Side-chain replacements in a minibinder against a Paenibacillus protein

The starting design was an 85-residue minibinder that sat with its strands and loops against the copper amine oxidase-like N-terminal domain-containing protein from Paenibacillus. All structures here were predicted, and every binding outcome was computed from them rather than measured.

Target sequence: MKKYSMIAAVAIACLTAFSFAPTGGREYVPVEKTPDLETGYIANVQKQNNQFMLSFDSIEWYEGDQAAAKFTQREGDSGLDAPPDGYYIINDDETLQALPIEDDAEVLMQIYNRTGNIAEADIVWDEHISVEKFIGLINTEDDLDIKSFPYHLTVKDGKIVRIVQQYIP

Starting sequence: MSEEKTFRVIVQGEPIVEVSEEDLVEYIRDVLKKKKGKVPIIIKDGKFILYINPLGKLKIIDEEDYEEHKELYEKIEKLLKELKR

Co-folded model of the target and the binder:
């Protein structure tokens, strides 16, 4: 299976750029861009017609050389050659879209208030949680607002099958 | 005409505006309430650049600029702390 080796190579390049950020000794793995990937800010998750509907503001997310290229194209008057944090977000259209979440969708989180005590919140890269737990976290008011982070959503047959929180340092 | 010092404020989805130093902190507050946590805010005066990232964190780009404008940086950091949840 060559897919493992190629993904590892791409991940290593992006990980070195990001691993000098707030990592706890674990390795950051960027989400692979595919035609079925939607990235956005989650506005809410609501139950409609026996399905959980995730509403989001679709954005463009760039890292590394692509972030620098997009930043220079869009922010040419800034006096900067690249975004200071190594990523760049384009959010030209804030219209919300809504998609149902597959019951057994894969959810990967990077940071949230795991213990109920915000002082204990640490990054744990790609922690698997259930869809039910994810919905509970999104709908709970917390001092650490996880909706402030972008999410990468993999969509198959009109349903969200994978949700990955994008950590921003 | 005017010799008033102004800053160019660059935010996606908003017109680029020139804002006086006197009004800058309140303008940033208004933008952060409107755009909260979505896109960066770039504030520029010639070579001097302030960068507020999509989480509302102020980033130091140049240490000499930071030292030369430390009072302004501190005012903006205070604002950002007030606006954090």
């Amino acid at each position: 299976m060559k897919k493992y080796s190629m993904i590892a190579a791409v991940a290593i390049a992006c990980l070195t750029a990001f691993s000098f950020a707030p990592t706890g000794g674990r390795e950051y793995v960027p989400v692979e861009k595919t035609p079925d990937l939607e990235t956005g800010y989650i506005a809410n998750v609501q139950k409609q017609n026996n399905q959980f509907m995730l509403s989001f503001d679709s954005i463009e997310w760039y890292e590394g050389d692509q972030a620098a290229a997009k930043f220079t194209q869009r922010e040419g008057d800034s006096g900067l050659d690249a975004p200071p944090d190594g990523y760049y977000i384009i959010n030209d259209d804030e219209t919300l879209q809504a998609l149902p979440i597959e019951d057994d969708a894969e959810v990967l989180m990077q940071i949230y208030n795991r213990t109920g005590n915000i002082a204990e919140a640490d990054i744990v890269w790609d922690e698997h949680i259930s869809v039910e737990k994810f919905i509970g976290l999104i709908n709970t008011e917390d001092d650490l607002d996880i909706k402030s982070f972008p999410y990468h959503l993999t969509v198959k047959d009109g349903k969200i099958v994978r949700i990955v929180q994008q950590y921003i340092p | 005409m005017s010799e008033e010092k102004t800053f160019r404020v660059i935010v996606q989805g908003e017109p680029i505006v020139e804002v006086s130093e006197e009004d800058l902190v309140e303008y940033i507050r208004d933008v952060l309430k409107k755009k909260k946590g979505k896109v960066p805010i770039i504030i520029k005066d010639g070579k001097f650049i302030l960068y507020i990232n999509p989480l509302g964190k102020l980033k130091i780009i140049d240490e000499e600029d930071y030292e030369e404008h430390k009072e302004l940086y501190e005012k903006i950091e205070k604002l950002l702390k007030e606006l954090k949840r």

Binder Ile42, Ile49, Tyr51 and Ile61 covered a largely nonpolar target surface that included Phe71, Leu80 and Pro84. Binder Asn53 hydrogen-bonded to target Asp85 and the backbone of target Pro169. In the adjoining loop, binder Pro54 rested on target Tyr87 and Ile89, and binder Leu55 on target Ser148, Phe149 and Ile168. This design was the first baseline, and replacements were carried forward only when they improved on the baseline of the time.

Design 1. In silico, the Lys44Ala variant's affinity declined relative to the baseline. In the binder's third strand, Lys44 had hydrogen-bonded to the backbone of target Asp77 and lain against target Ser78. Alanine kept neither contact, probably because it has no reach and no side-chain donor. Lysine was retained.

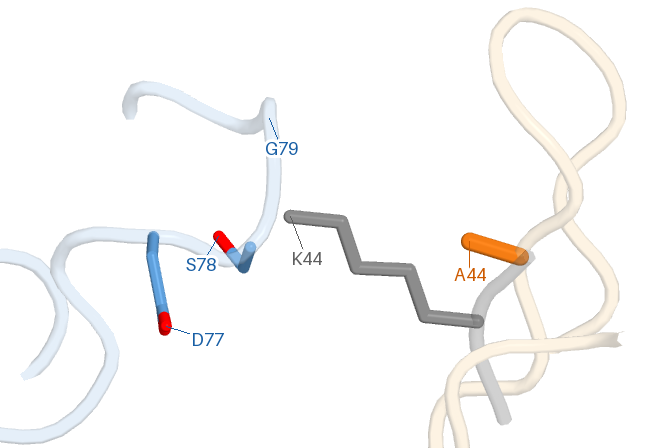
Lys44Ala beside target Asp77, Ser78 and Gly79, with the old side chain gray, the new one orange and target residues blue. In every panel, a dashed line is a polar contact in that particular model; the description keeps to bonds found in a majority of the models.

Design 2. The variant combining Arg8Lys, Ile10Gly and Lys57Met was expected to bind far more weakly than the baseline. Binder Arg8 and Ile10, in the first strand, had grazed target Asp77 and Glu75 respectively, while fifth-strand Lys57 had leaned on target Pro169. The variant could not be placed reliably on the target. Glycine may have loosened the strand, but the three effects could not be separated.

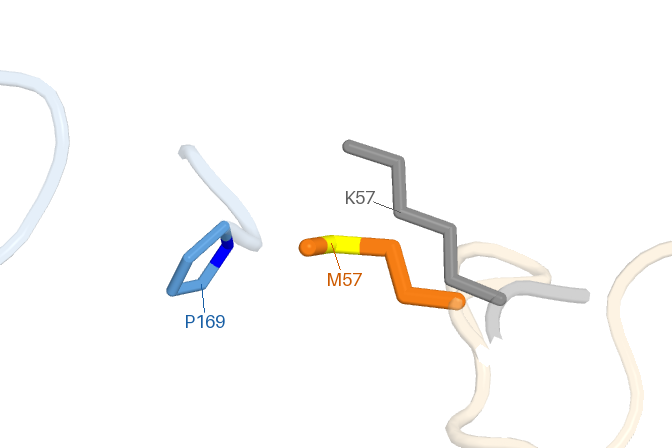
Lys57Met near target Pro169, with the variant laid onto the baseline pose.

Design 3. Here Gln12Ser, Lys38Leu and Leu55Phe together sharply lowered predicted binding. All three lay in binder loops. Gln12 had hydrogen-bonded to target Tyr88 and the backbones of target Ile89 and Asn91, Lys38 had met target Tyr41, and Leu55 had occupied the patch around target Phe149. No dependable complex emerged. Phenylalanine might have crowded that patch, though it was not tested alone.

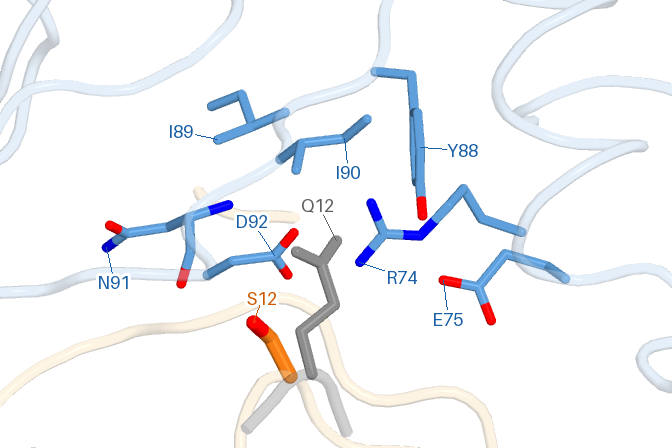
Gln12Ser near target Tyr88, Ile89 and Asn91, with the variant laid onto the baseline pose.

Design 4. Modelled binding by the Arg85Lys variant resembled that of the baseline. Neither side chain held a lasting target contact from this last position of the binder. Binder Lys57 slipped off target Pro169 at no evident cost, suggesting that this contact mattered little. The replacement was not kept.

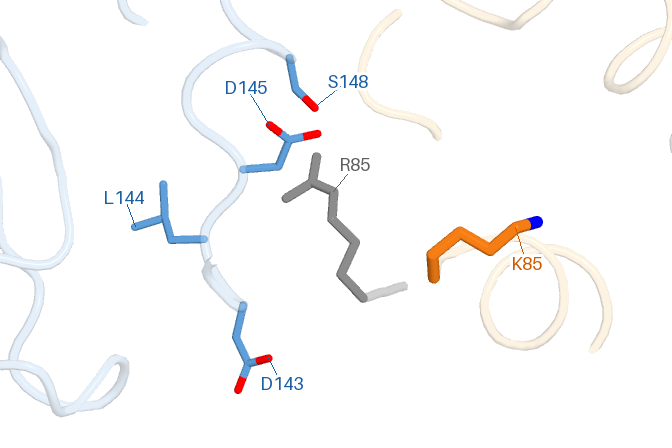
Arg85Lys with target Asp143, Leu144, Asp145 and Ser148.

Design 5. In silico, the Asn53Glu variant's affinity fell far below the baseline. The fourth-strand amide had bonded to target Asp85 and the Pro169 backbone, and with glutamate the binder found no convincing placement. A carboxylate cannot donate hydrogen bonds as the amide can, and it may also have been repelled by target Asp85.

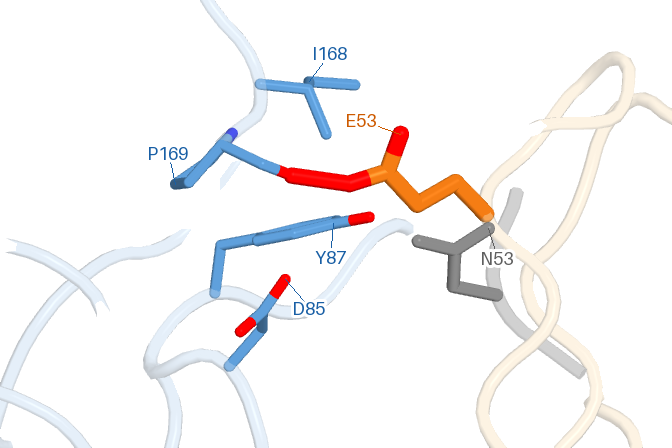
Asn53Glu among target Asp85, Tyr87, Ile168 and Pro169.

Design 6. The Lys35Arg variant was expected to bind on par with the baseline. The loop lysine had only brushed target Glu94, whereas arginine formed a salt bridge with it. The gain may have been offset by the cost of taking both charges partly out of water. Lysine stayed.

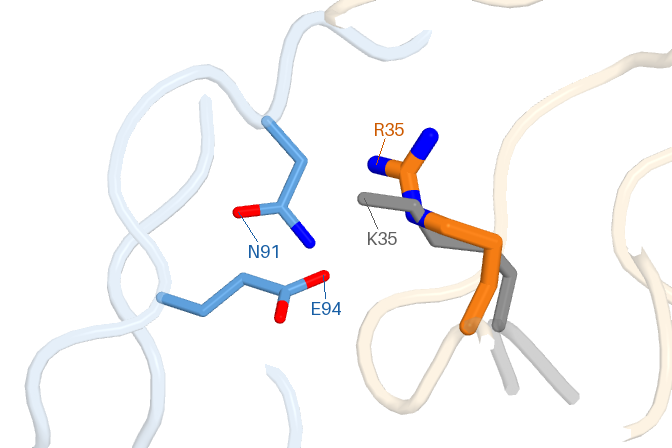
Lys35Arg beside target Asn91 and Glu94.

Design 7. Here Arg85His kept predicted binding steady. Histidine, like arginine, made no persistent contact from the binder's end. Elsewhere, target Pro169 lost its contact with binder Lys57 and gained a backbone hydrogen bond from binder Lys59. The baseline was unchanged.

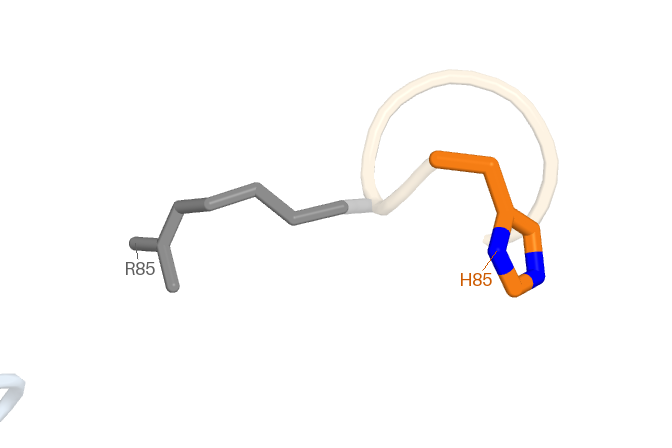
Arg85His, with the old binder laid onto the new pose and no target residue near enough to draw.

Design 8. Modelled binding by the variant with Ile42Ala, Leu55Tyr and Lys57Gln trailed far behind the baseline. Third-strand Ile42 had nestled against target Phe71, Glu75 and Ser78, while binder Leu55 and Lys57 had met target Ile168 and Pro169 respectively. The variant's position was too uncertain to assign contacts. It shared an aromatic residue at 55 with design 3, but the smaller side chain at 42 or the change at 57 could also have contributed.

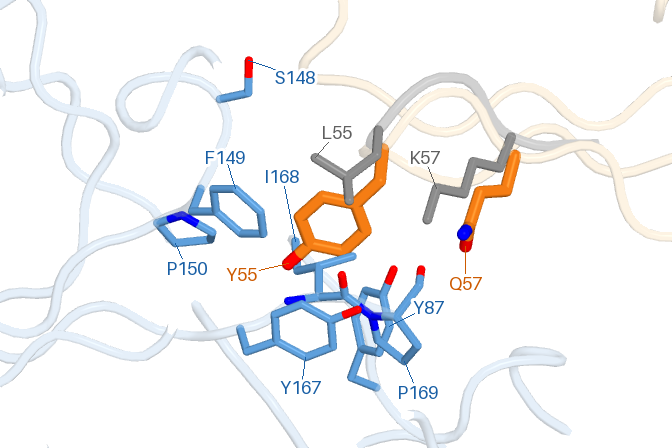
Leu55Tyr and Lys57Gln near target Phe149, Ile168 and Pro169, with the variant laid onto the baseline pose.

Design 9. In silico, the Gln12Asn variant's affinity matched the baseline. The shorter amide kept the hydrogen bond to the target Ile89 backbone and lay against target Tyr88, but no longer bonded to Tyr88 or Asn91. The binder shifted, trading contacts along target residues 75 to 79, which perhaps balanced the loss. Glutamine stayed.

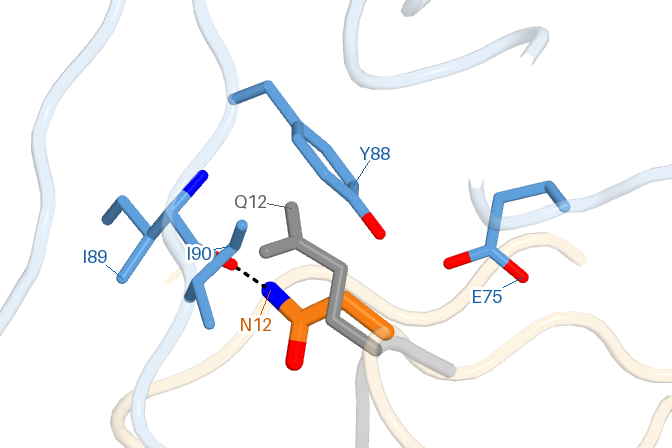
Gln12Asn near target Glu75, Tyr88 and Ile89, with the old binder laid onto the new pose.

Design 10. The Ile49Asn variant was expected to bind more weakly than the baseline. Fourth-strand Ile49 had pressed against target Gly79 and Leu80. In a shifted pose, asparagine only skimmed that leucine. A polar amide was presumably a poor partner for its hydrocarbon side chain.

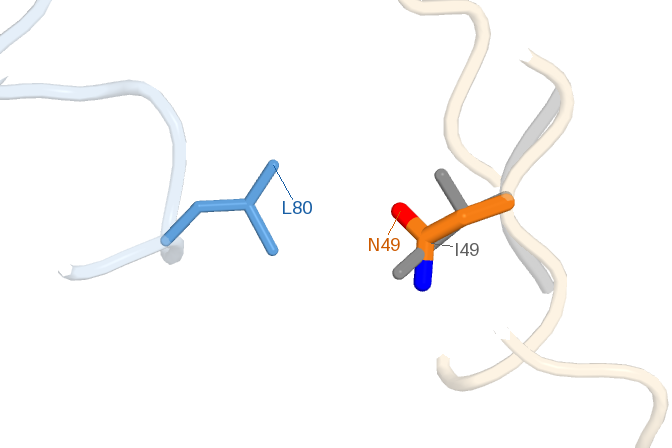
Ile49Asn beside target Leu80, with the old binder laid onto the new pose.

Design 11. Here Ile49Tyr lowered predicted binding. Tyrosine still reached target Leu80 but lost Gly79, and the binder moved, with its Lys59 no longer lying against target Asp85. Taken with design 10, this suggested that the site preferred a side chain both nonpolar and compact.

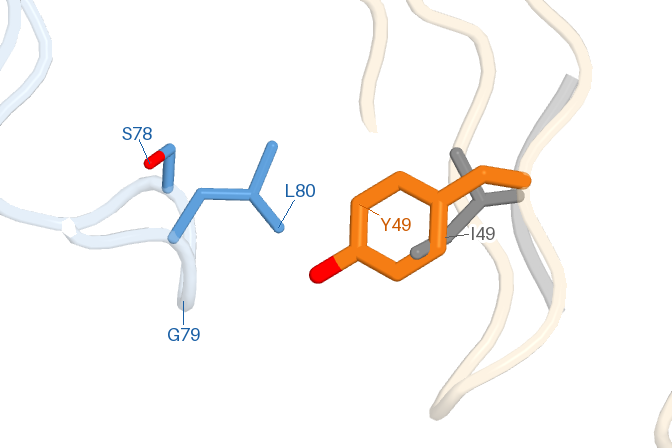
Ile49Tyr beside target Ser78, Gly79 and Leu80, with the old binder laid onto the new pose.

Design 12. Modelled binding by the Asn53Gly variant fell far short of the baseline. Glycine removed the amide that had bonded to target Asp85 and Pro169, and no reliable arrangement was found. Since glycine added no charge, repulsion alone could not explain both results at 53. Loss of the amide fitted both.

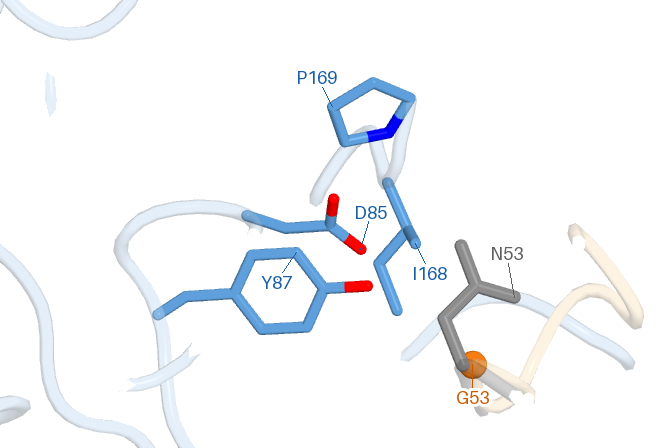
Asn53Gly among target Asp85, Tyr87, Ile168 and Pro169, with the variant laid onto the baseline pose.

Design 13. In silico, the Arg85Met variant's affinity was level with the baseline. Methionine also failed to settle on the target. Three different replacements had now made no clear difference, as would suit a position outside the interface. Arginine stayed.

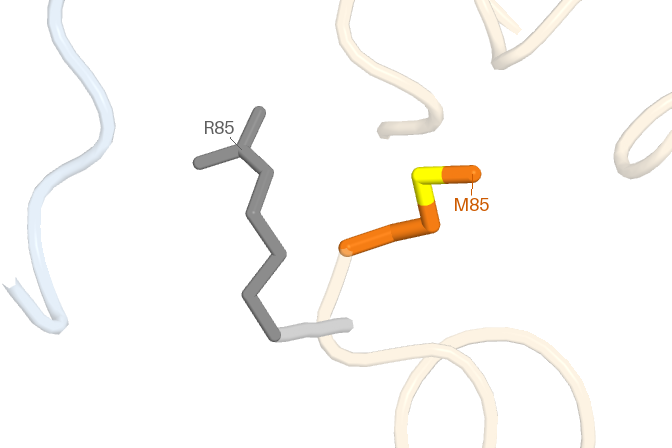
Arg85Met, with the old binder laid onto the new pose and no target residue near enough to draw.

Design 14. The Val39Phe variant was expected to show weaker binding than the baseline. The loop valine had made glancing contact with target Ile89 and Asn91, and phenylalanine sat more fully against Asn91. A bulky ring may have suited that polar neighbour poorly. The contacts did not settle the cause, since the changes elsewhere matched those tolerated in design 9.

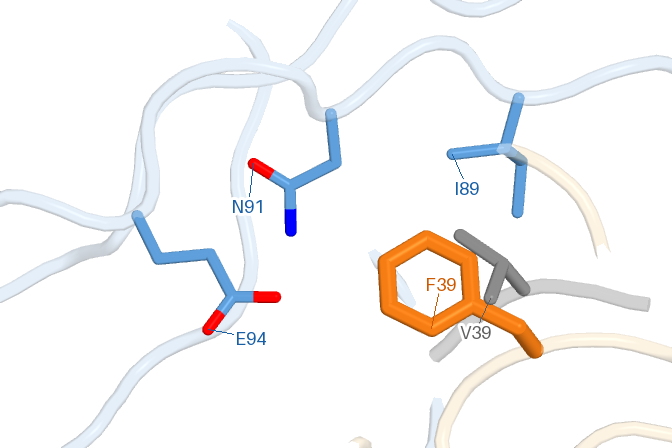
Val39Phe beside target Ile89, Asn91 and Glu94.

Design 15. Here Gln12Ser, Gly37Arg and Lys57Arg together raised predicted binding. Binder Ser12 kept hydrogen bonds to target Tyr88 and the Ile89 backbone and added one to target Arg74. Where the loop glycine had made no lasting contact, Arg37 lay against target Asp57 and Glu94, an acidic pair suited to its charge, and bonded to Glu94 through its own backbone. Binder Arg57 touched the target only lightly. No single replacement could be credited, and all three entered the new baseline.

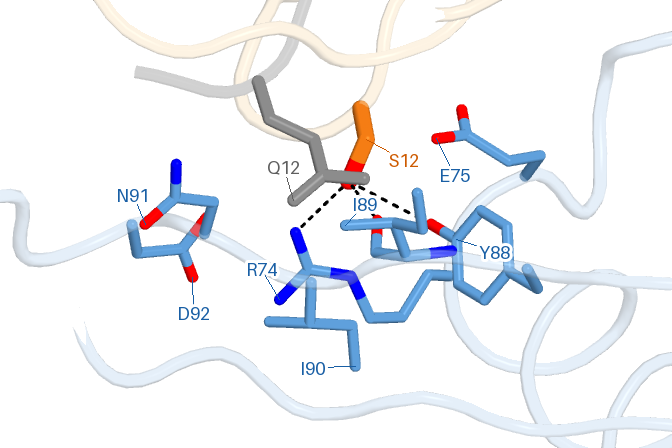
Gln12Ser among target Arg74, Glu75, Tyr88 and Ile89.

Design 16. Modelled binding by the Asn53Met variant lagged far behind the new baseline. There, Asn53 had rested on target Ile168 and bonded to the target Pro169 backbone. Methionine offered nonpolar bulk but no donor, and gave no trustworthy complex, again pointing to a need for the amide.

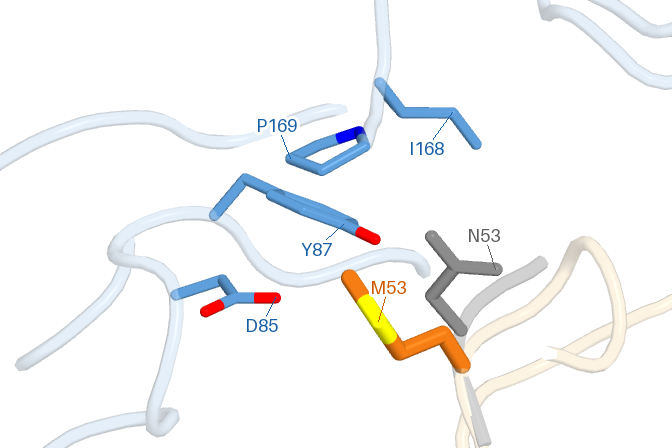
Asn53Met among target Asp85, Tyr87, Ile168 and Pro169.

Design 17. In silico, the Ile10Lys variant's affinity improved over the baseline. Isoleucine had lain against target Glu75 and Ser78. Lysine preserved those contacts and formed salt bridges with target Glu75 and Asp77, so matching the local negative charge probably helped. Binder Ser12, Gly13 and Ile16 also gained hydrogen bonds to this acidic pair, while binder Arg8 let go. Lys10 was carried forward.

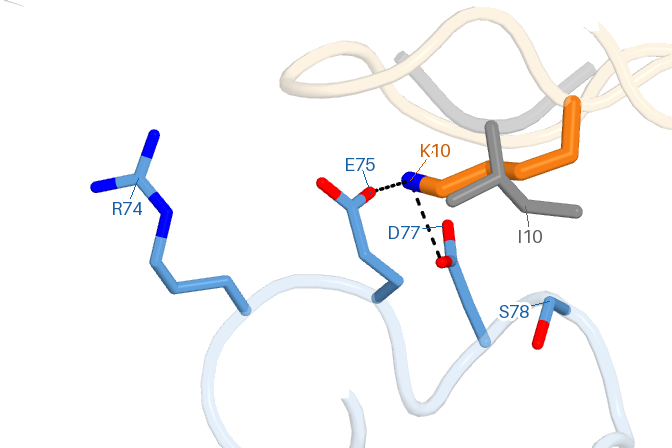
Ile10Lys beside target Arg74, Glu75, Asp77 and Ser78.

Design 18. The Phe48Ala variant was expected to bind more strongly than the baseline. The fourth-strand phenylalanine had held no regular target contact, yet alanine met target Leu80 in a shifted pose. Binder Ile41 took over target Phe71 from binder Ile42, binder Ile43 reached target Ser78, and binder Tyr51 hydrogen-bonded to target Asp85. Removing the ring may have let the strands settle differently. Ala48 was kept.

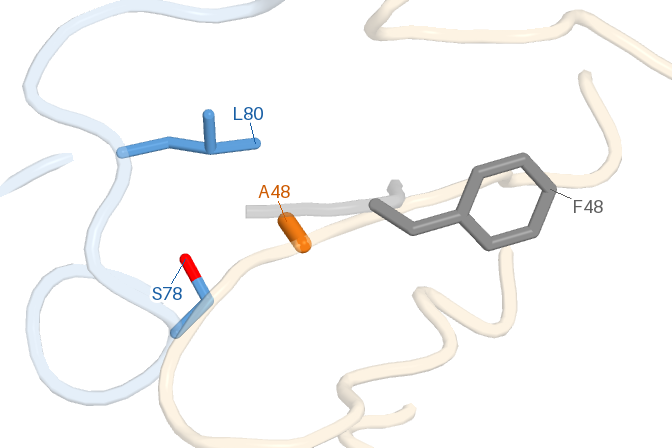
Phe48Ala beside target Ser78 and Leu80, with the old binder laid onto the new pose.

Design 18 was the best overall, carrying Ile10Lys, Gln12Ser, Gly37Arg, Phe48Ala and Lys57Arg. Its predicted binding was far better than that of the start, and its interface was modelled with confidence.

Final sequence: MSEEKTFRVKVSGEPIVEVSEEDLVEYIRDVLKKKKRKVPIIIKDGKAILYINPLGRLKIIDEEDYEEHKELYEKIEKLLKELKR

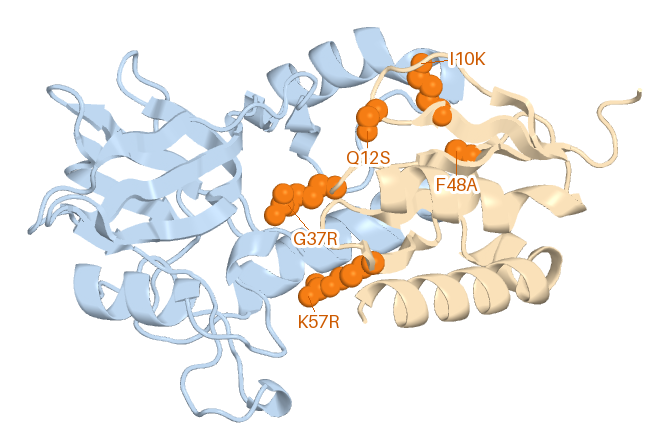
The final complex, with the target pale blue, the binder pale orange and the side chains that differ from the start as orange spheres.

The predictions favored a binder with compact nonpolar contacts flanked by well-placed polar groups. In the final complex, binder Ile41, Ile43, Ala48 and Ile61 covered the target's Phe71, Ser78 and Leu80 region, and binder Tyr51 met target Pro84 and Asp85. Binder Pro54 and Leu55 lay across target Tyr87, Phe149 and Ile168. Single replacements supported asparagine at 53 for the target Pro169 backbone, lysine at 10 for the acidic stretch around target Asp77, and a small side chain at 48. Binder Ser12, Arg37 and Arg57 were supported only as a set, and Arg37 ended beside target Tyr41 and Lys147, so its earlier acidic partners may not have been essential.

The predictions disfavored giving up the amide at binder position 53. In the starting pose they also disfavored alanine at 44, a polar or aromatic residue at 49, and phenylalanine at 39. Glycine at 10 and aromatics at 55 remained suspect, having appeared only in combinations. Changing position 85 or adding a salt bridge from position 35 brought no predicted gain.